Interviewer: The target is a YbaB/EbfC DNA-binding family protein from Actinomycetes.

Target sequence: MDSLADRLDSLRLRVQAPGSEIYADLRNRKDVSVSFGESVYEWTSERNLERQLVSMARLLYAQWVRKYRAELSDSFLNAMGAESQNDHDFLAARSELESSGASRDGRVTISAVGMQNVEVRIVPGTVRELDEHEFSGRVSEAVHALADDYQTKIRELKIRYFT

Starting binder sequence: SRVAMFERLLDKISREDRASGGKPSRLSKEDVSELARILTSADSDDIKAIEEVLQKFAEKSGNPDIVREIQKYVVLFAYDFDFF

In silico complex, binder last:
């Protein structure tokens, strides 16, 4: 039987921004790749992409949580639930945890509160200066930085509440 | 190795459980802290091995409450998107 870690590593998700041919693919838990229909990138703007990335982030998170819970439910590790007041207090604190990540060149910044309330900022001029593959790379960098920031902060929170 | 540390921790927990006659169904703060140390620094291969070790421990344990609590903390400390 595959471990929970293997099953989560195998999850592949794809979402589409509402009303446009802009897609985000997730693999390996945090590897996000953004892609565009024909000519879509040429005619978009930073402001449009900010909104579309927020929408896709929300869709990806909702689908990830659903898939994660299904995999956990089917695994040997399925024995969980918030039972104590401390468990509930941890979940409340987690819902307010702020995290942020940016591409190495600072062009794309993604931030979140409680893995919800996502904001995306793209430096004006980015779409003109980068092709769509370079831009997708900056999104991937920002997501990795966000995940790293979240992991650091959530680890500290877990230590605080449970040790 | 982290897997060996985990195995030793399970042995310690088992001895504590037997010594108490099974009365405490919860891990000590010391045991949870050690779990946290092991699991937050473990890579994917270590986590897979830890799951296998825990599975074997659970098959031999006479205390399902302790197993459930260990399972809770493995999920909590080892996974990026841990939801209760």
């Amino acid at each position: 039987m595959d471990s929970l870690a293997d099953r989560l590593d195998s999850l592949r998700l794809r979402v589409q921004a509402p009303g446009s041919e802009i897609y985000a693919d997730l693999r390996n838990r945090k590897d996000v790749s953004v892609s565009f229909g024909e000519s879509v990138y040429e005619w978009t703007s930073e402001r449009n992409l900010e909104r579309q990335l927020v929408s896709m982030a929300r869709l990806l998170y909702a689908q990830w949580v659903r898939k994660y819970r299904a995999e956990l439910s089917d695994s040997f590790l399925n024995a969980m639930g918030a039972e104590s007041q401390n468990d509930h207090d941890f979940l409340a604190a987690r819902s307010e945890l702020e995290s942020s990540g940016a591409s190495r060149d600072g062009r794309v910044t993604i931030s979140a509160v409680g893995m919800q309330n996502v904001e995306v900022r793209i430096v004006p001029g980015t779409v003109r200066e980068l092709d769509e593959h370079e831009f997708s790379g900056r999104v991937s960098e920002a997501v990795h930085a966000l995940a790293d920031d979240y992991q650091t902060k959530i680890r500290e929170l877990k230590i605080r509440y449970f040790t | 190795s982290r897997v060996a540390m985990f195995e030793r921790l399970l042995d310690k927990i088992s001895r504590e459980d037997r010594a108490s006659g099974g009365k405490p169904s919860r891990l000590s703060k010391e045991d949870v802290s050690e779990l946290a140390r092991i699991l937050t620094s473990a890579d994917s291969d270590d986590i897979k091995a830890i799951e296998e070790v825990l599975q074997k421990f659970a098959e031999k344990s006479g205390n399902p409450d302790i197993v459930r609590e260990i399972q809770k903390y493995v999920v909590l400390f080892a996974y990026d998107f841990d939801f209760f």

Designer: Every structure and binding outcome here comes from prediction, and none is measured.

Interviewer: Is the binder replacement pair Q71→K + F84→N harmful or helpful to the complex?

Designer: Helpful, by prediction, so this becomes the template we build on. In helix 4, K71 keeps glutamine's hydrogen bond to the backbone of target F76 and its packing against target F76, L77 and A79. In the binder's tail, F84 only grazes target R94, and N84 has no steady partner. The contacts don't explain the gain.

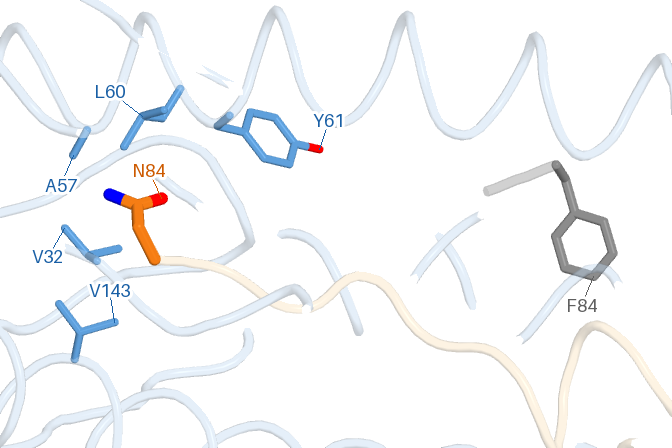
F84→N with target V32, A57, L60, Y61 and V143, the old binder overlaid on the new pose, with the old side chain gray, the new one orange and target residues blue. In every panel, a dashed line is a polar contact in that particular model; the text goes by what most predictions agree on, which may be fewer bonds.

Interviewer: True or false: E51→F + L76→W would cost the binder some binding.

Designer: True, predicted binding is lost. In helix 3, E51 hydrogen-bonds to the backbone of target L4, which phenylalanine's side chain cannot do, and F51 lies against target F76 and L77. In helix 4, the bulkier W76 reaches target A82, D87 and L91 but loses leucine's backbone hydrogen bond to target K158. The pose shifts, and binder E69 ends up near the like-charged target E83.

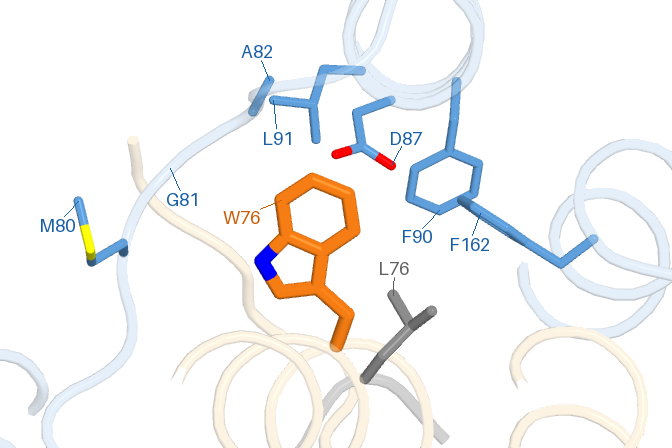
L76→W with target M80, G81, A82, D87, F90, L91 and F162.

Interviewer: Could K29→Y + K48→T give the binder a tighter hold?

Designer: No, a far looser one is predicted. In helix 2, Y29 gains packing on target R155, K158 and I159, where lysine only brushed target T163. But in helix 3, the short, neutral T48 gives up lysine's salt bridge to target D6 and its packing on target A5. The pose moves, plausibly because that anchor is gone.

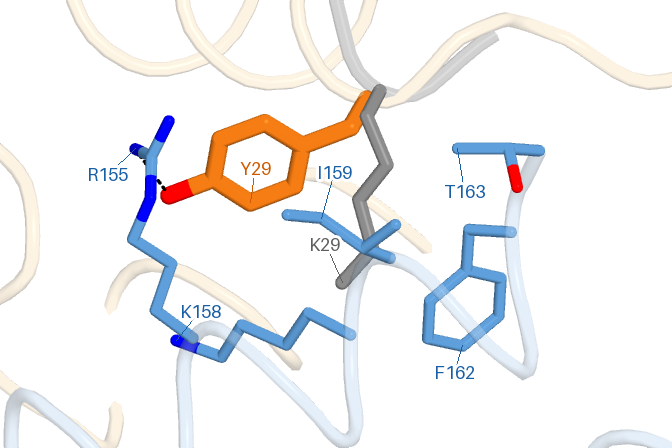
K29→Y with target R155, K158, I159, F162 and T163, the old binder overlaid on the new pose.

Interviewer: Good or bad for binding: S33→E + Y73→E?

Designer: Bad, in the model. Binder S33 in helix 2 rests on target T163, and binder Y73 in helix 4 on target F162. Both glutamates nearly lose touch with those partners. A carboxylate is probably a poor substitute for a ring beside phenylalanine.

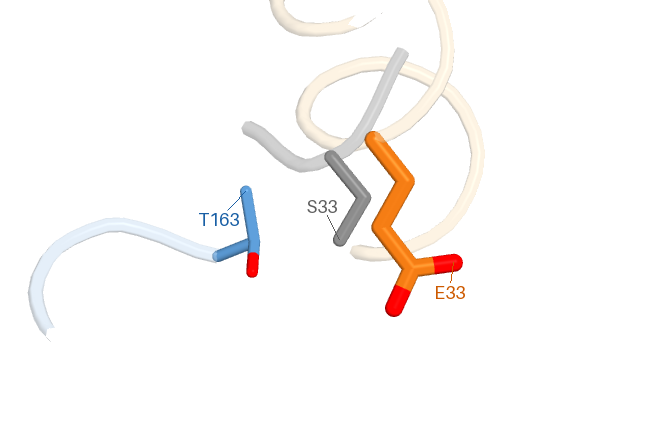
S33→E with target T163.

Interviewer: Explain what Q55→K + R68→N does to binding.

Designer: It enhances predicted binding and becomes the template. In helix 3, K55 lies against target F76, as glutamine does. In helix 4, the shorter N68 contacts target A79 where arginine meets target M80. Elsewhere, binder R37, T40 and K72 pick up target T163, K158 and G81, respectively. The gain may come from this wider fit, and neither replacement can be credited alone.

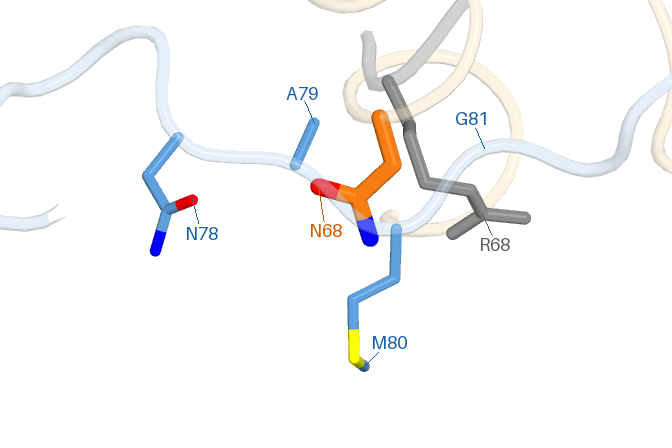
R68→N with target N78, A79, M80 and G81.

Interviewer: Is K55→M + Y73→M harmful or helpful?

Designer: Harmful, the prediction says. M55 keeps target F76 and adds target M1. However, the template's Y73 hydrogen-bonds to target D87 and packs on target F162, and M73 does neither. Binder helix 2 also loses contacts. With the earlier glutamate result, this suggests that tyrosine's combination of ring and hydroxyl suits position 73.

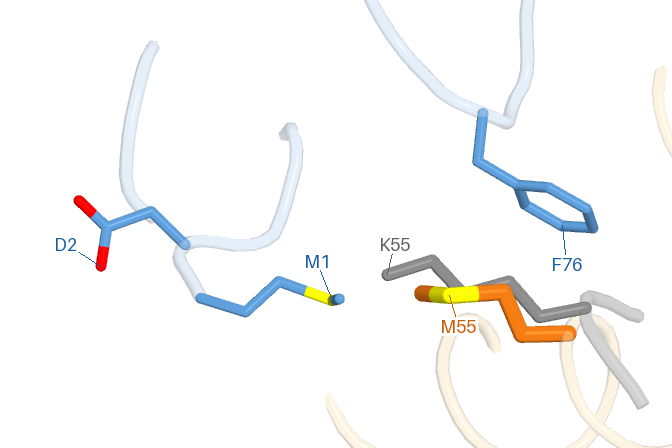
K55→M with target M1, D2 and F76.

Interviewer: True or false: E51→Q + N68→R would weaken binding.

Designer: True, and the predicted loss is large. Q51 is about glutamate's size but uncharged, and it loses the hydrogen bond to the backbone of target L4. R68 forms a salt bridge with target E83, yet the pose shifts and binder K48 leaves target A5. A carboxylate may be the better acceptor at 51, though this step also undoes a replacement from the previous gain.

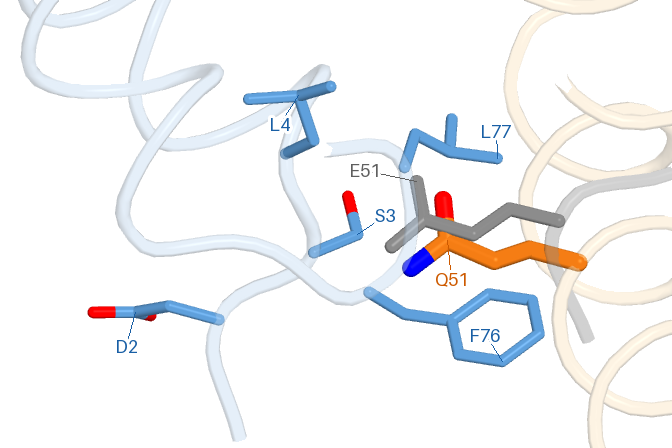
E51→Q with target D2, S3, L4, F76 and L77.

Interviewer: Could F77→Y + F83→L tighten the hold?

Designer: No, the modelled hold is much looser. In helix 4, Y77 still packs on target K158 and F162, but trades a backbone hydrogen bond with K158 for a bond to the backbone of F162. In the tail, L83 loses phenylalanine's contact with target L91 and only skims target Y68 and L72. Binder V32 and R37 also lose their contacts at the target's C-terminal end.

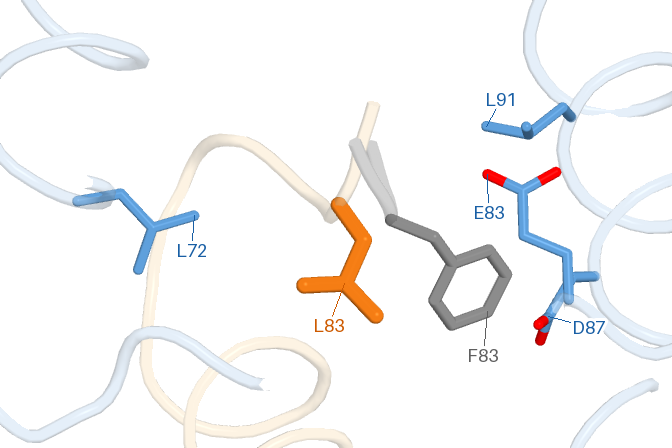
F83→L with target L72, E83, D87 and L91.

Interviewer: Good or bad for binding: Y79→F + F83→L?

Designer: Neither, by prediction, so the template stays. In helix 4, F79 loses tyrosine's hydrogen bond to the backbone of target A5 but keeps its packing on target L4, A5, L8 and L77. L83 now settles on target G81 and A82. Since leucine is tolerated here, F77→Y is the likelier cause of the previous loss.

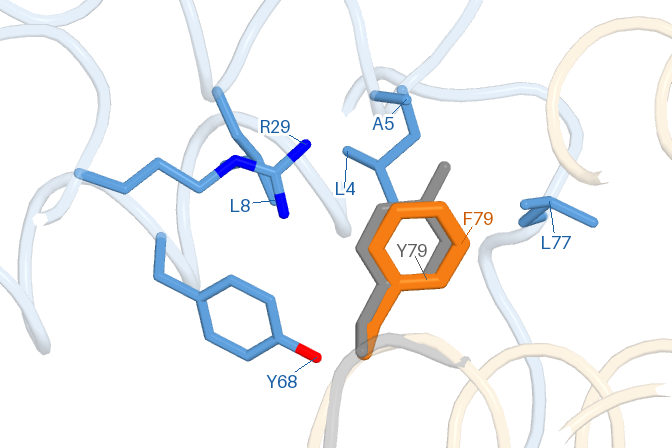
Y79→F with target L4, A5, L8, R29, Y68 and L77.

Interviewer: Explain what E51→I + K71→N does to binding.

Designer: It severely impairs predicted binding. I51 keeps only target L77, losing target S3 and the hydrogen bond to target L4. N71 preserves the bond to the backbone of target F76 but no longer packs on target F76 or A79, probably because it is too short. Either loss could matter.

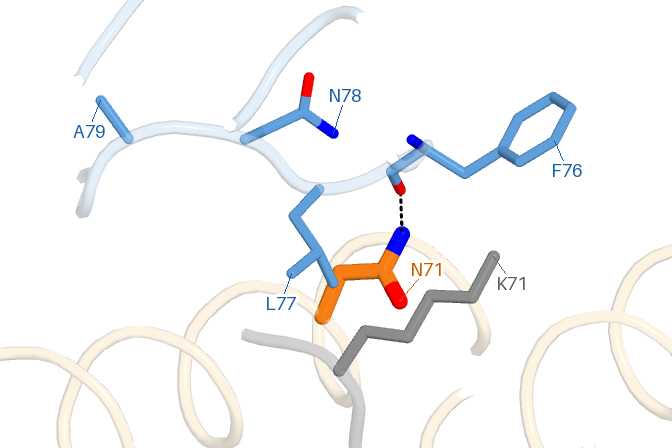
K71→N with target F76, L77, N78 and A79.

Interviewer: Is D82→T + N84→G harmful or helpful?

Designer: Neither; it is computed to be roughly neutral and isn't kept. T82 gives up aspartate's salt bridge to target R94, while G84, like asparagine, makes little contact. That bridge from the binder's tail looks dispensable.

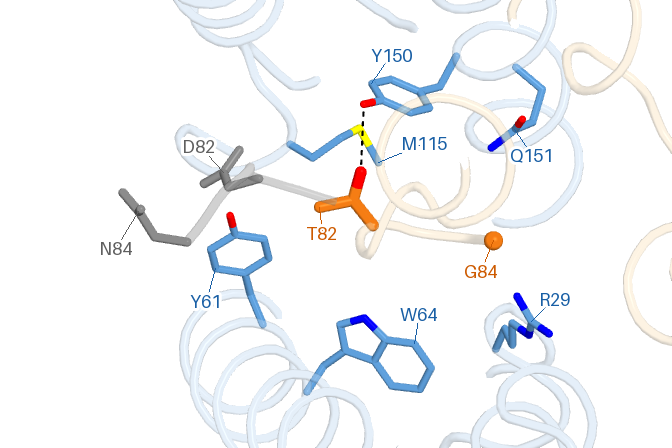
D82→T + N84→G with target R29, Y61, W64, M115, Y150 and Q151, the old binder overlaid on the new pose.

Interviewer: True or false: K48→R + F77→L would cost some binding.

Designer: False; predicted binding is retained, and the template is unchanged. R48 keeps the salt bridge to target D6 and adds one to target D9, with no net benefit for the pair. L77 preserves phenylalanine's backbone hydrogen bond to target K158 and its packing on target K158 and F162. Position 77 seems to need a nonpolar side chain, with the ring optional.

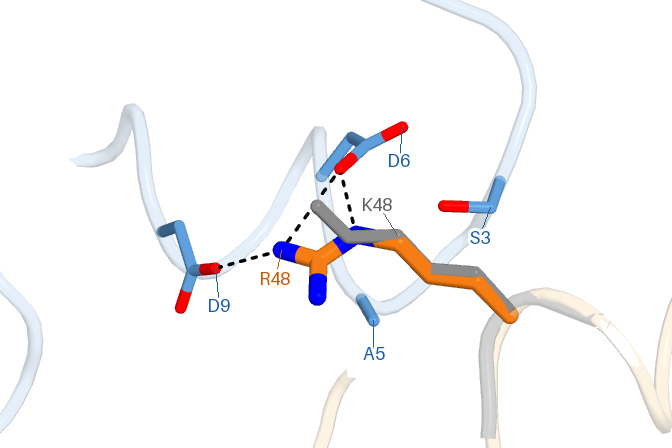
K48→R with target S3, A5, D6 and D9.

Interviewer: Could T40→N + Y79→F give a tighter hold?

Designer: No, the expected hold stays similar, and neither is carried forward. In helix 2, N40 trades threonine's packing on target K158 for a hydrogen bond to the backbone of target R155. F79 again keeps its hydrophobic neighbours without the hydroxyl, which suggests the ring does most of the work.

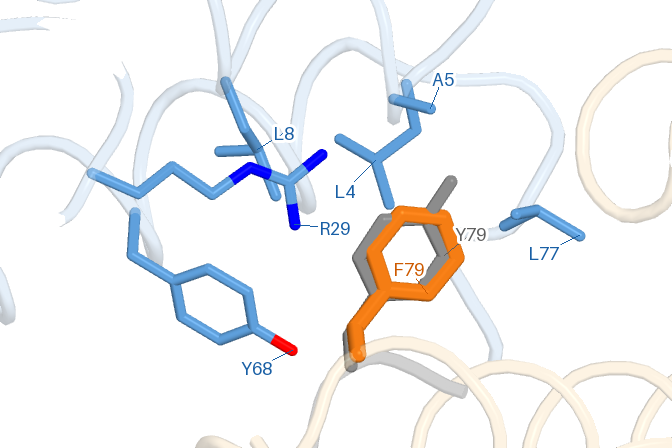
Y79→F with target L4, A5, L8, R29, Y68 and L77.

Interviewer: Good or bad for binding: R26→L + K71→Y?

Designer: Very bad, as modelled. R26, in a binder loop, only brushes target A82, E83 and S84, and L26 makes no steady contact. Y71 packs on target S75, F76 and L77 but loses target A79 and the hydrogen bond to the backbone of target F76. Binder L54 comes off target F76 too. A rigid ring may fit this spot less well than a long, flexible donor.

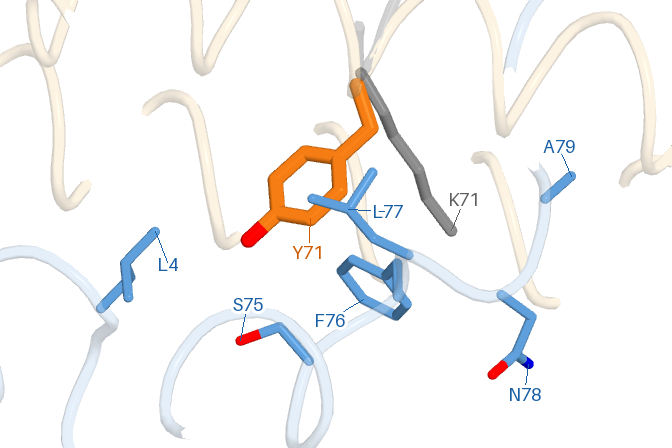
K71→Y with target L4, S75, F76, L77, N78 and A79.

Interviewer: Explain what F77→D + D80→S does to binding.

Designer: It sharply impairs computed binding. The small, charged D77 loses target F162 and hardly reaches target K158. In the tail, the template's D80 forms a salt bridge with target R94, hydrogen-bonds to target Y150 and packs on target I154, and S80 keeps none of this. Two likely anchors go at once, so their shares are unclear.

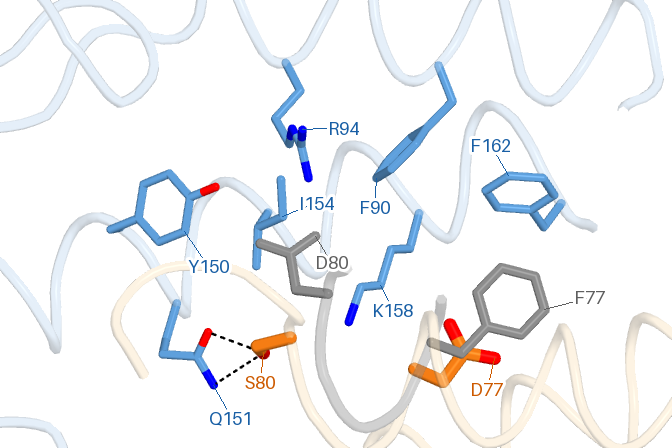
F77→D + D80→S with target F90, R94, Y150, Q151, I154, K158 and F162.

Interviewer: Is K55→D + D80→R harmful or helpful?

Designer: Very harmful, by prediction. D55 still touches target F76, but R80 has no steady contact and the pose shifts. Reversing the charge beside target R94 plausibly turns attraction into repulsion, although D55 may contribute too.

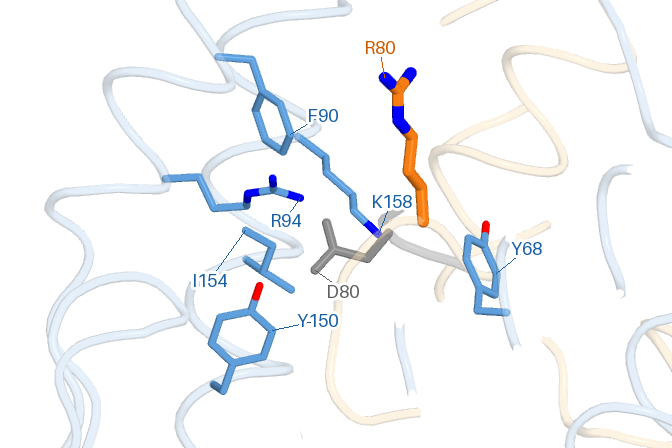
D80→R with target Y68, F90, R94, Y150, I154 and K158.

Interviewer: Which design comes out best overall?

Designer: The one carrying Q55→K + R68→N + Q71→K + F84→N. It is predicted to bind better than the start, and its interface is modelled with confidence.

Final binder sequence: SRVAMFERLLDKISREDRASGGKPSRLSKEDVSELARILTSADSDDIKAIEEVLKKFAEKSGNPDIVNEIKKYVVLFAYDFDFN

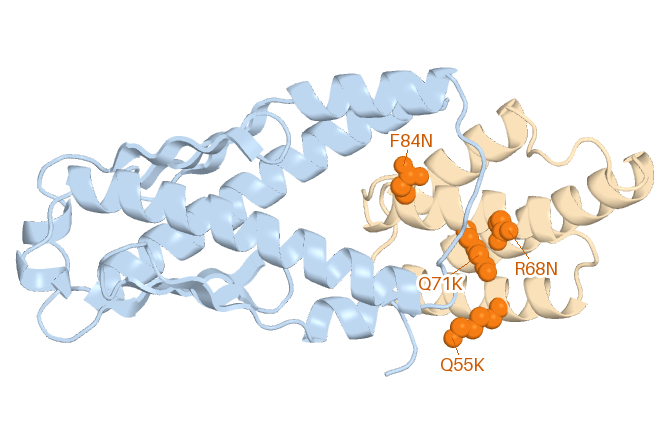
The whole final complex, with the target pale blue, the binder pale orange and the side chains that differ from the start as orange spheres.

Interviewer: What does this target want from a binder?

Designer: The predictions favor hydrophobic packing held by a few polar anchors, though paired replacements make each position's role an inference. Near the target's N-terminus, they favor lysine or arginine at binder 48 for target D6, glutamate at 51 for the backbone of target L4, and an aromatic ring at 79. Around target F76 to A79, they favor a long, flexible donor at binder 71, with K55 and N68 alongside. At the target's C-terminal end, they favor tyrosine at binder 73, leucine at 76, phenylalanine or leucine at 77, and aspartate at 80 for target R94 and Y150. Binder positions 40 and 82 to 84 look more forgiving.

The predictions argue against replacing E51 or D80, removing the charge at 48, putting a short or aromatic side chain at 71, or making 77 polar. New contacts elsewhere don't appear to make up for losing these anchors.